A serine flanked by an aspartate and a leucine, the motif where carrier proteins typically receive their phosphopantetheine arm, lay in the middle of the site. The target was a carrier domain-containing protein from Nocardia, and the binder was an antibody Fv. All structures and binding outcomes described here are predictions, with no measured affinities behind them.

Target sequence: MRDFELDDLSRLYRACEGADVDLTDKTLDEPFAELGLDSLATIELAERIQREWHVRIPMLLPNETVEILRTPRLALQYVNKLLAAAHEQQ

Starting design: VH: EVQLVESGGGLVKPGGSLRLSCAASGFTFKDYAMHWVRQTPEKRLEWVATITSYRGRTYFPDSVKGRFTISRDNAKNSLYLQMNSLRAEDTAVYYCARDHAPGSYFFYGYILVWGQGTTVTVSS VL: DIVMTQTPLSLSVTPGQPASISCKSSQRLDIMPGISLLNWYLQKPGQSPQLLIYYASNRASGVPDRFSGSGSGTDFTLKISRVEAEDVGVYYCMQTLRMKRTFGGGTKVEIK

Binder residues carry H: or L: for the heavy or light chain, and target residues have no prefix. Numbering runs sequentially along each chain.

At the start, CDR-H2 gathered around the acidic E30 and E34, while CDR-H3 reached from P31 past the central serine, S39, to V66 and R70. CDR-L1 met I43 and the nonpolar stretch from L60 to P62, and CDR-L3 engaged E17, D38 and L40. Each round applied its swaps to the best design so far.

Round 1, H:S53Y + H:F106L + L:L97R, scored far below the start and was set aside. Originally, H:S53 grazed E34, H:F106 rested on A33, and L:L97 lay against L40, their backbones hydrogen-bonded. The variant could not be placed reliably on the target, so no new contacts explained the drop. Bulk beside E34 or charge beside L40 may have been responsible.

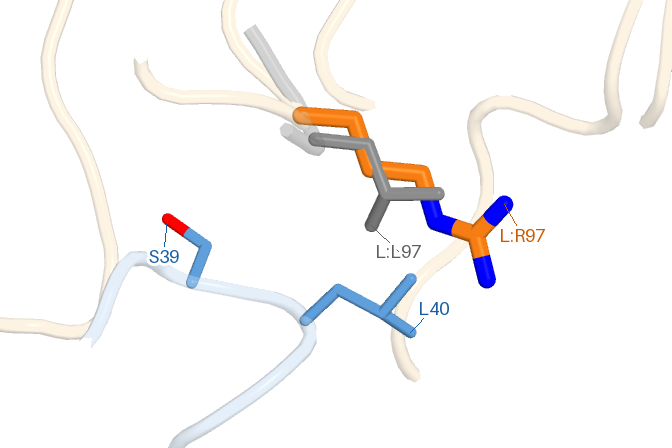
L:L97R beside S39 and L40, with the old side chain gray, the new one orange and target residues blue. Each close-up shows one of several predicted models, with close polar atoms joined by dashes; the discussion ignores those that don't recur across predictions.

Round 2, H:S53A + H:F107I + L:M99N, scored above the start and became the best design so far. H:A53 gained a backbone hydrogen bond to E34. H:I107 still touched A33, D38 and S39 but gave up T42, V66 and the backbone bond to S39, while L:N99 stayed against D38 without its former hydrogen bond. A better seat for CDR-H2 may have outweighed these losses, though no swap was tested alone.

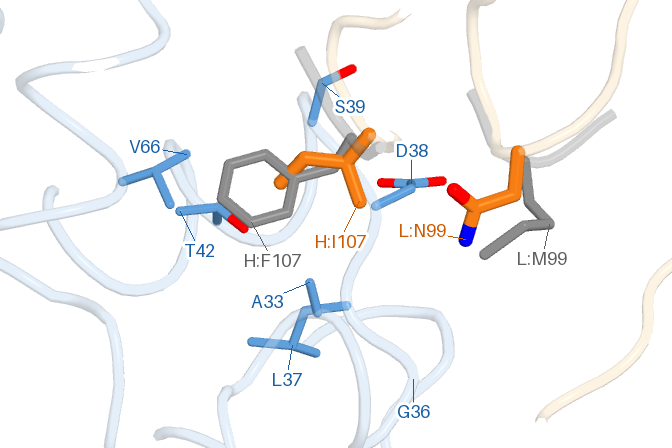
H:F107I and L:M99N near A33, D38, S39, T42 and V66.

Round 3 tried H:S104V + L:M32I, which scored about level with the best design so far and was not kept. The valine added A33 and R70 to the serine's contact with P31. The isoleucine settled on L60, L61 and P62, whereas the methionine had only brushed I43 and L60. Elsewhere, the bond from H:A53 to E34 disappeared, so gains and losses perhaps cancelled.

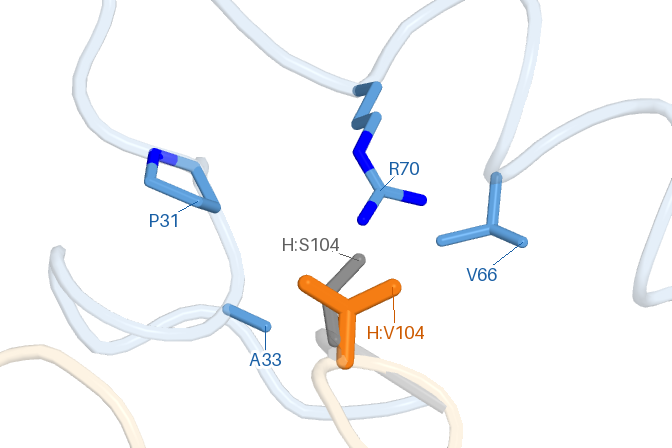
H:S104V among P31, A33, V66 and R70.

In round 4, H:F106V + H:Y108F scored above the round 2 design, and both CDR-H3 swaps were carried forward. H:V106 lost A33 and found no lasting partner. H:F108 retained S39 and P62 and exchanged V66 for I43 and T65, while neighbouring H:I107 recovered the backbone bond to S39. Removing the tyrosine hydroxyl plausibly suited this largely nonpolar surface, although the smaller residue at H:106 could also have let the loop settle.

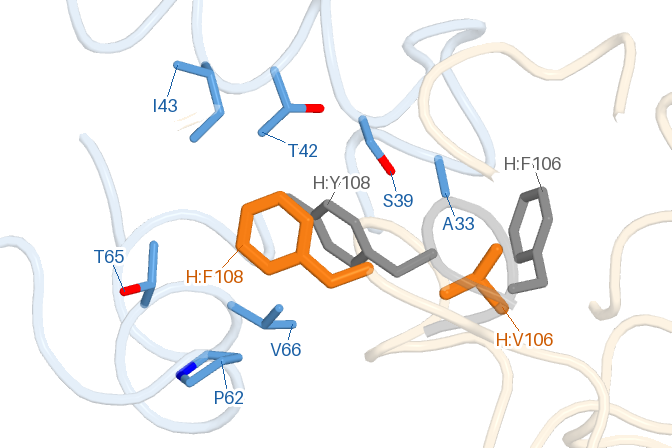
H:Y108F and H:F106V with A33, S39, I43, P62, T65 and V66.

Round 5 combined H:R55K + H:Y105F + L:I31V and scored above the round 4 design, replacing it as the best design so far. H:K55 gave up the arginine's salt bridge to E30 and its contact with V21, but lay along E30 and E34. H:F105 pressed against N63 and V66, whereas the tyrosine had merely skimmed V66 and R70. L:V31 kept I43. Closer packing of the less polar ring was one possible cause, inseparable here from the other swaps.

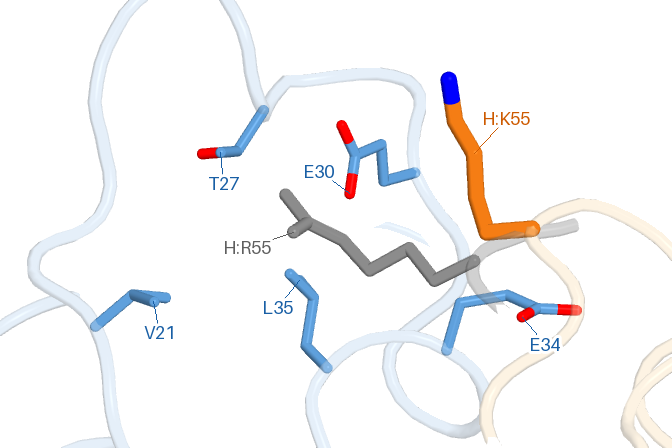
H:R55K near V21, E30 and E34.

The swaps of round 6, H:Y54H + H:F105N + L:T96H, scored far below the round 5 design. H:H54 held E34 but lost P31, and H:N105 left N63 and V66 for R70. In CDR-L3, L:H96 hardly reached S39, to which the threonine had made a backbone hydrogen bond. Both the reduced nonpolar packing and the missing bond may have mattered.

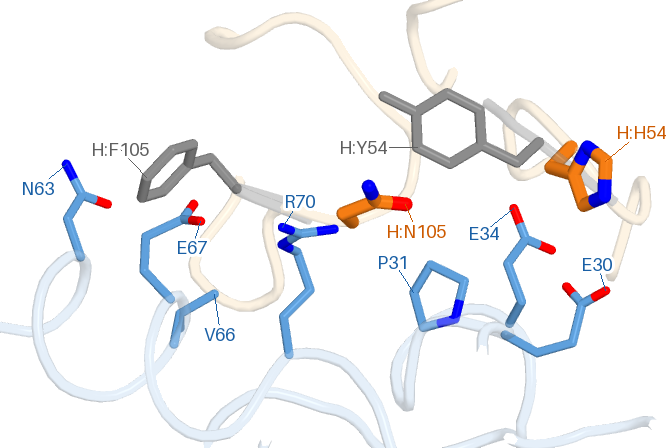
H:Y54H and H:F105N with P31, E34, N63, V66 and R70.

Round 7, H:F108Y + L:M32Y + L:T96Q, scored far below the best design so far. H:Y108 retained I43 and V66 but lost S39, P62 and T65. L:M32 had by now spread across M59, L60, L61, P62 and T65; its replacement instead touched I43 and M59 and hydrogen-bonded to Q50. L:Q96 lost the backbone bond to S39. The combination appeared to loosen the hold on both the serine and the adjoining nonpolar patch.

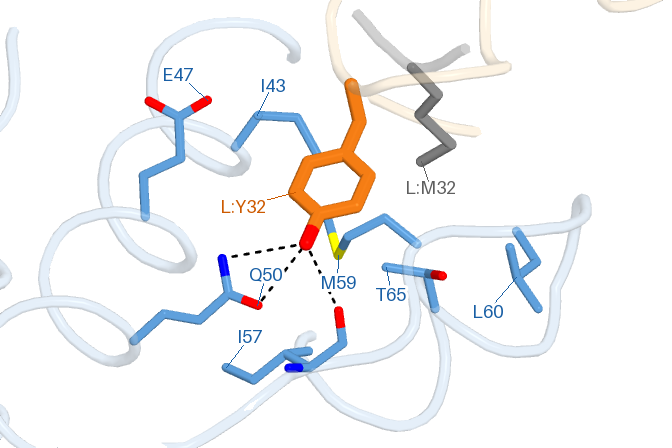
L:M32Y beside I43, Q50, M59, L60 and T65.

In round 8, the CDR-L1 pair L:V31A + L:L37F scored below the best design so far. The alanine still reached I43, and the phenylalanine leaned on S39 and I43 where the leucine had scarcely met S39. However, H:F105 lost N63 and V66, and H:S104 lost R70. The added ring may have won local contact at the cost of displacing CDR-H3.

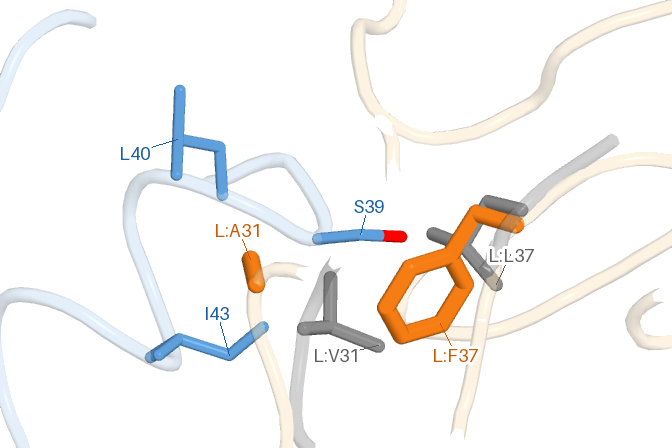
L:V31A and L:L37F next to S39, L40 and I43.

Round 9 introduced H:Y54L + L:I35V + L:Y55K and scored below the round 5 design. Like histidine earlier, leucine at H:54 kept E34 but not P31. L:V35 preserved its contact with P62, whereas L:K55 in CDR-L2 only grazed that residue. Aromatic rings often stack well on proline, so removing tyrosines from both P31 and P62 offered a reasonable explanation.

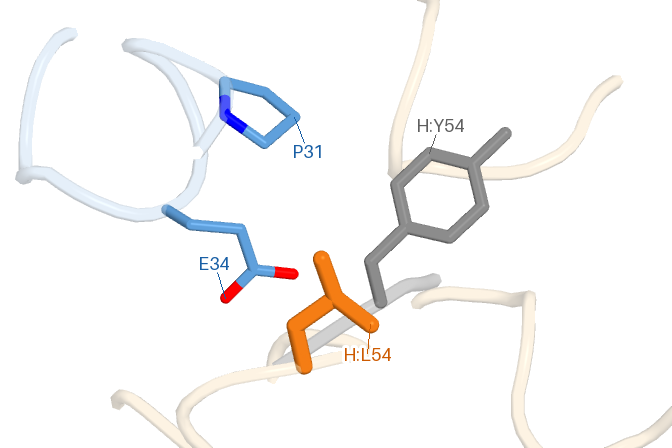
H:Y54L beside P31 and E34.

With L:M32N + L:P33W + L:L97M, round 10 scored below the best design so far. L:N32 traded the methionine's broad packing for a hydrogen bond to E47. L:W33 covered A46, M59 and L60, far more than the proline had reached. L:M97 kept L40 and added I43 but lost the backbone bond to S39. The new contacts seemingly did not repay those surrendered.

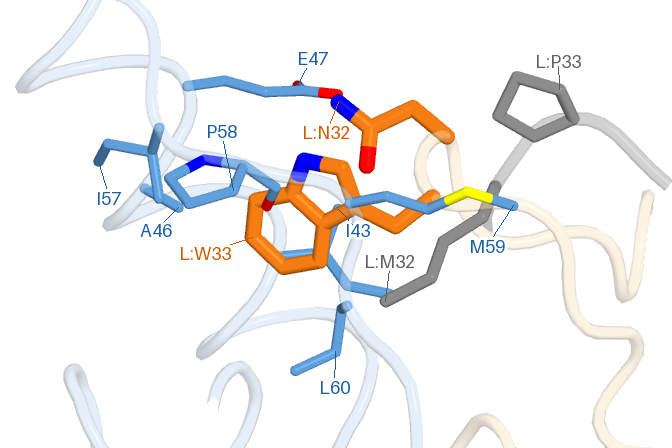
L:M32N and L:P33W near A46, E47, M59 and L60.

Round 11, H:K55R + L:M32S + L:R101Y, scored below the best design so far. H:R55 restored the salt bridge to E30, but L:S32 retained only M59 of the methionine's partners. Neither residue at L:101 made a persistent target contact. Serine was probably too short and polar to cover the patch, though L:T96 also lost its bond to S39.

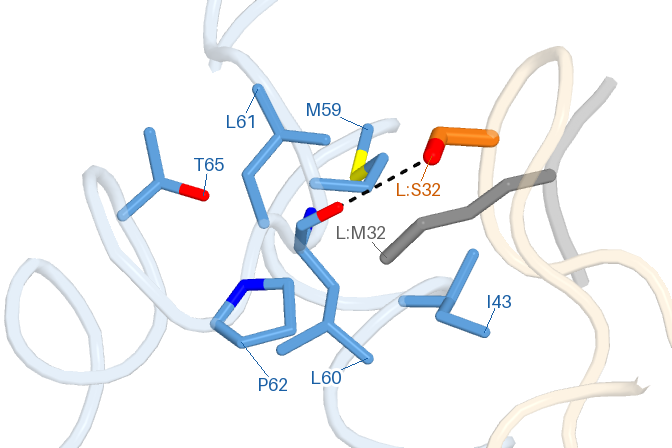
L:M32S facing M59, L60, L61, P62 and T65.

In round 12, H:K55R + H:F105Y + H:I107P scored far below the round 5 design. The E30 salt bridge returned, and H:Y105 hydrogen-bonded to E67 instead of resting on N63 and V66. H:P107 touched A33 and S39 but lost D38, T42 and V66, and H:F108 lost its backbone bond to S39. Proline restricts the backbone and lacks an amide hydrogen, so it may have altered this part of CDR-H3.

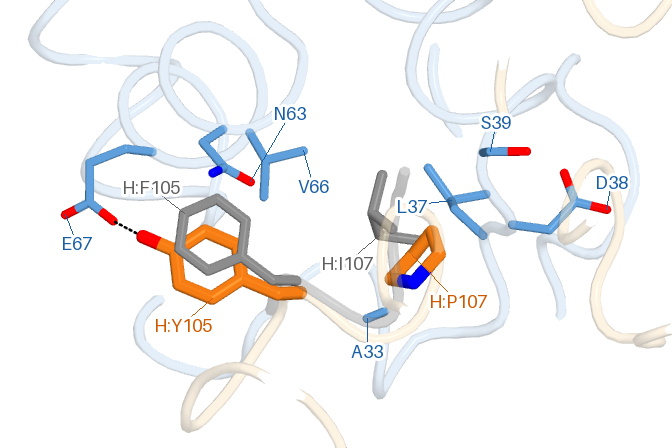
H:I107P and H:F105Y with A33, D38, S39, N63, V66 and E67.

Round 13 brought H:Y54R + H:I107P + L:M32S, which scored below the best design so far. H:R54 kept P31 and E34 and added a salt bridge to E30. H:P107 made a backbone bond to S39 but lost A33, T42 and V66, while L:S32 offered only a hydrogen bond to the L60 backbone. Polar gains again seemed a poor exchange for nonpolar packing.

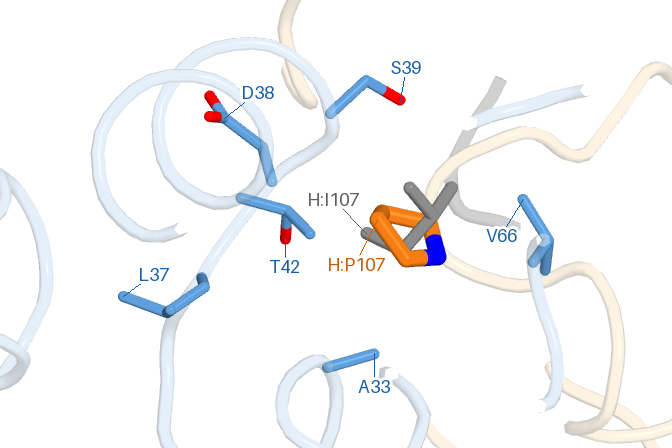
H:I107P among A33, D38, S39, T42 and V66.

Round 14, H:K55R + H:F108L + L:N99Y, scored far below the best design so far. H:R55 again paired with E30, and L:Y99 met D38 just as the asparagine had. H:L108 kept only P62, losing I43, T65, V66 and both the packing and the bond at S39. Loss of this central ring was the likeliest cause, although the swap was not isolated.

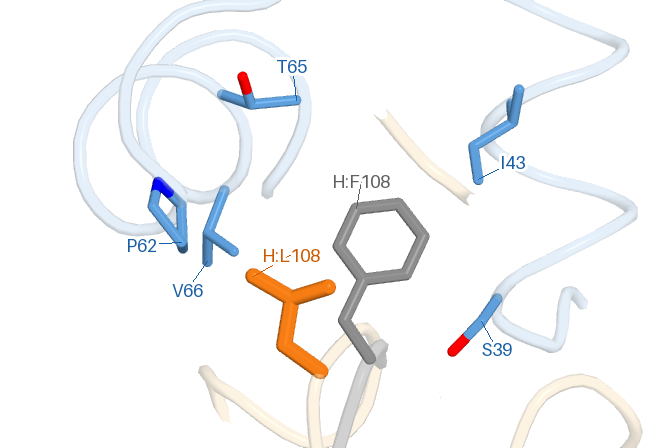
H:F108L amid S39, I43, P62, T65 and V66.

In round 15, H:R57M + L:L97F scored far below the best design so far. H:R57 had formed a salt bridge with D20, bonded to the E34 backbone and lain over G36. L:L97 had rested on L40 and bonded to the backbones of S39 and L40. No dependable binding arrangement emerged for the variant, leaving the cause uncertain. Methionine could not supply arginine's charge, and phenylalanine may have crowded L40.

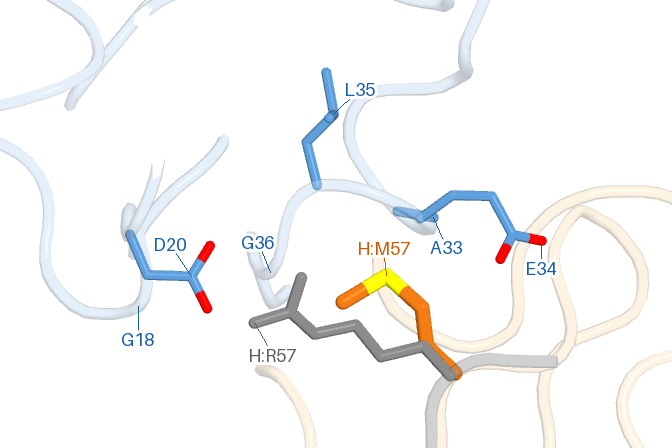
H:R57M near D20, E34 and G36, with the variant superimposed on the earlier design's pose.

The round 5 design was the best overall and scored far above the start, with a confidently predicted interface. It carried H:S53A + H:R55K + H:Y105F + H:F106V + H:F107I + H:Y108F + L:I31V + L:M99N.

Final design: VH: EVQLVESGGGLVKPGGSLRLSCAASGFTFKDYAMHWVRQTPEKRLEWVATITAYKGRTYFPDSVKGRFTISRDNAKNSLYLQMNSLRAEDTAVYYCARDHAPGSFVIFGYILVWGQGTTVTVSS VL: DIVMTQTPLSLSVTPGQPASISCKSSQRLDVMPGISLLNWYLQKPGQSPQLLIYYASNRASGVPDRFSGSGSGTDFTLKISRVEAEDVGVYYCMQTLRNKRTFGGGTKVEIK

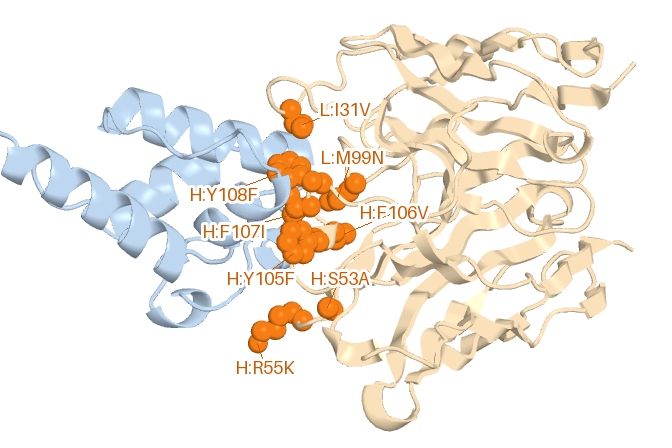
The final complex, with the target pale blue, the binder pale orange and side chains that differ from the start as orange spheres.

Because swaps always came in groups, the preferences at single positions remained inferences. The predictions favored a nonpolar centre: phenylalanine at H:108 between S39, I43 and P62, another at H:105 on N63 and V66, isoleucine at H:107, and a flexible hydrophobic residue such as methionine at L:32 across M59 to P62. Around it, they favored a small residue at H:53, tyrosines at H:54 and L:55 against the target's prolines, and backbone hydrogen bonds from L:T96, L:L97 and L:N99 to the stretch from D38 to L40. H:R57 and L:R98 supplied salt bridges to the acidic rim, while lysine sufficed at H:55. The predictions disfavored designs with proline at H:107, leucine at H:108, small polar residues or tyrosine at L:32, or bulkier residues at L:96 and L:97, and generally those that gave up broad nonpolar packing for an isolated polar bond.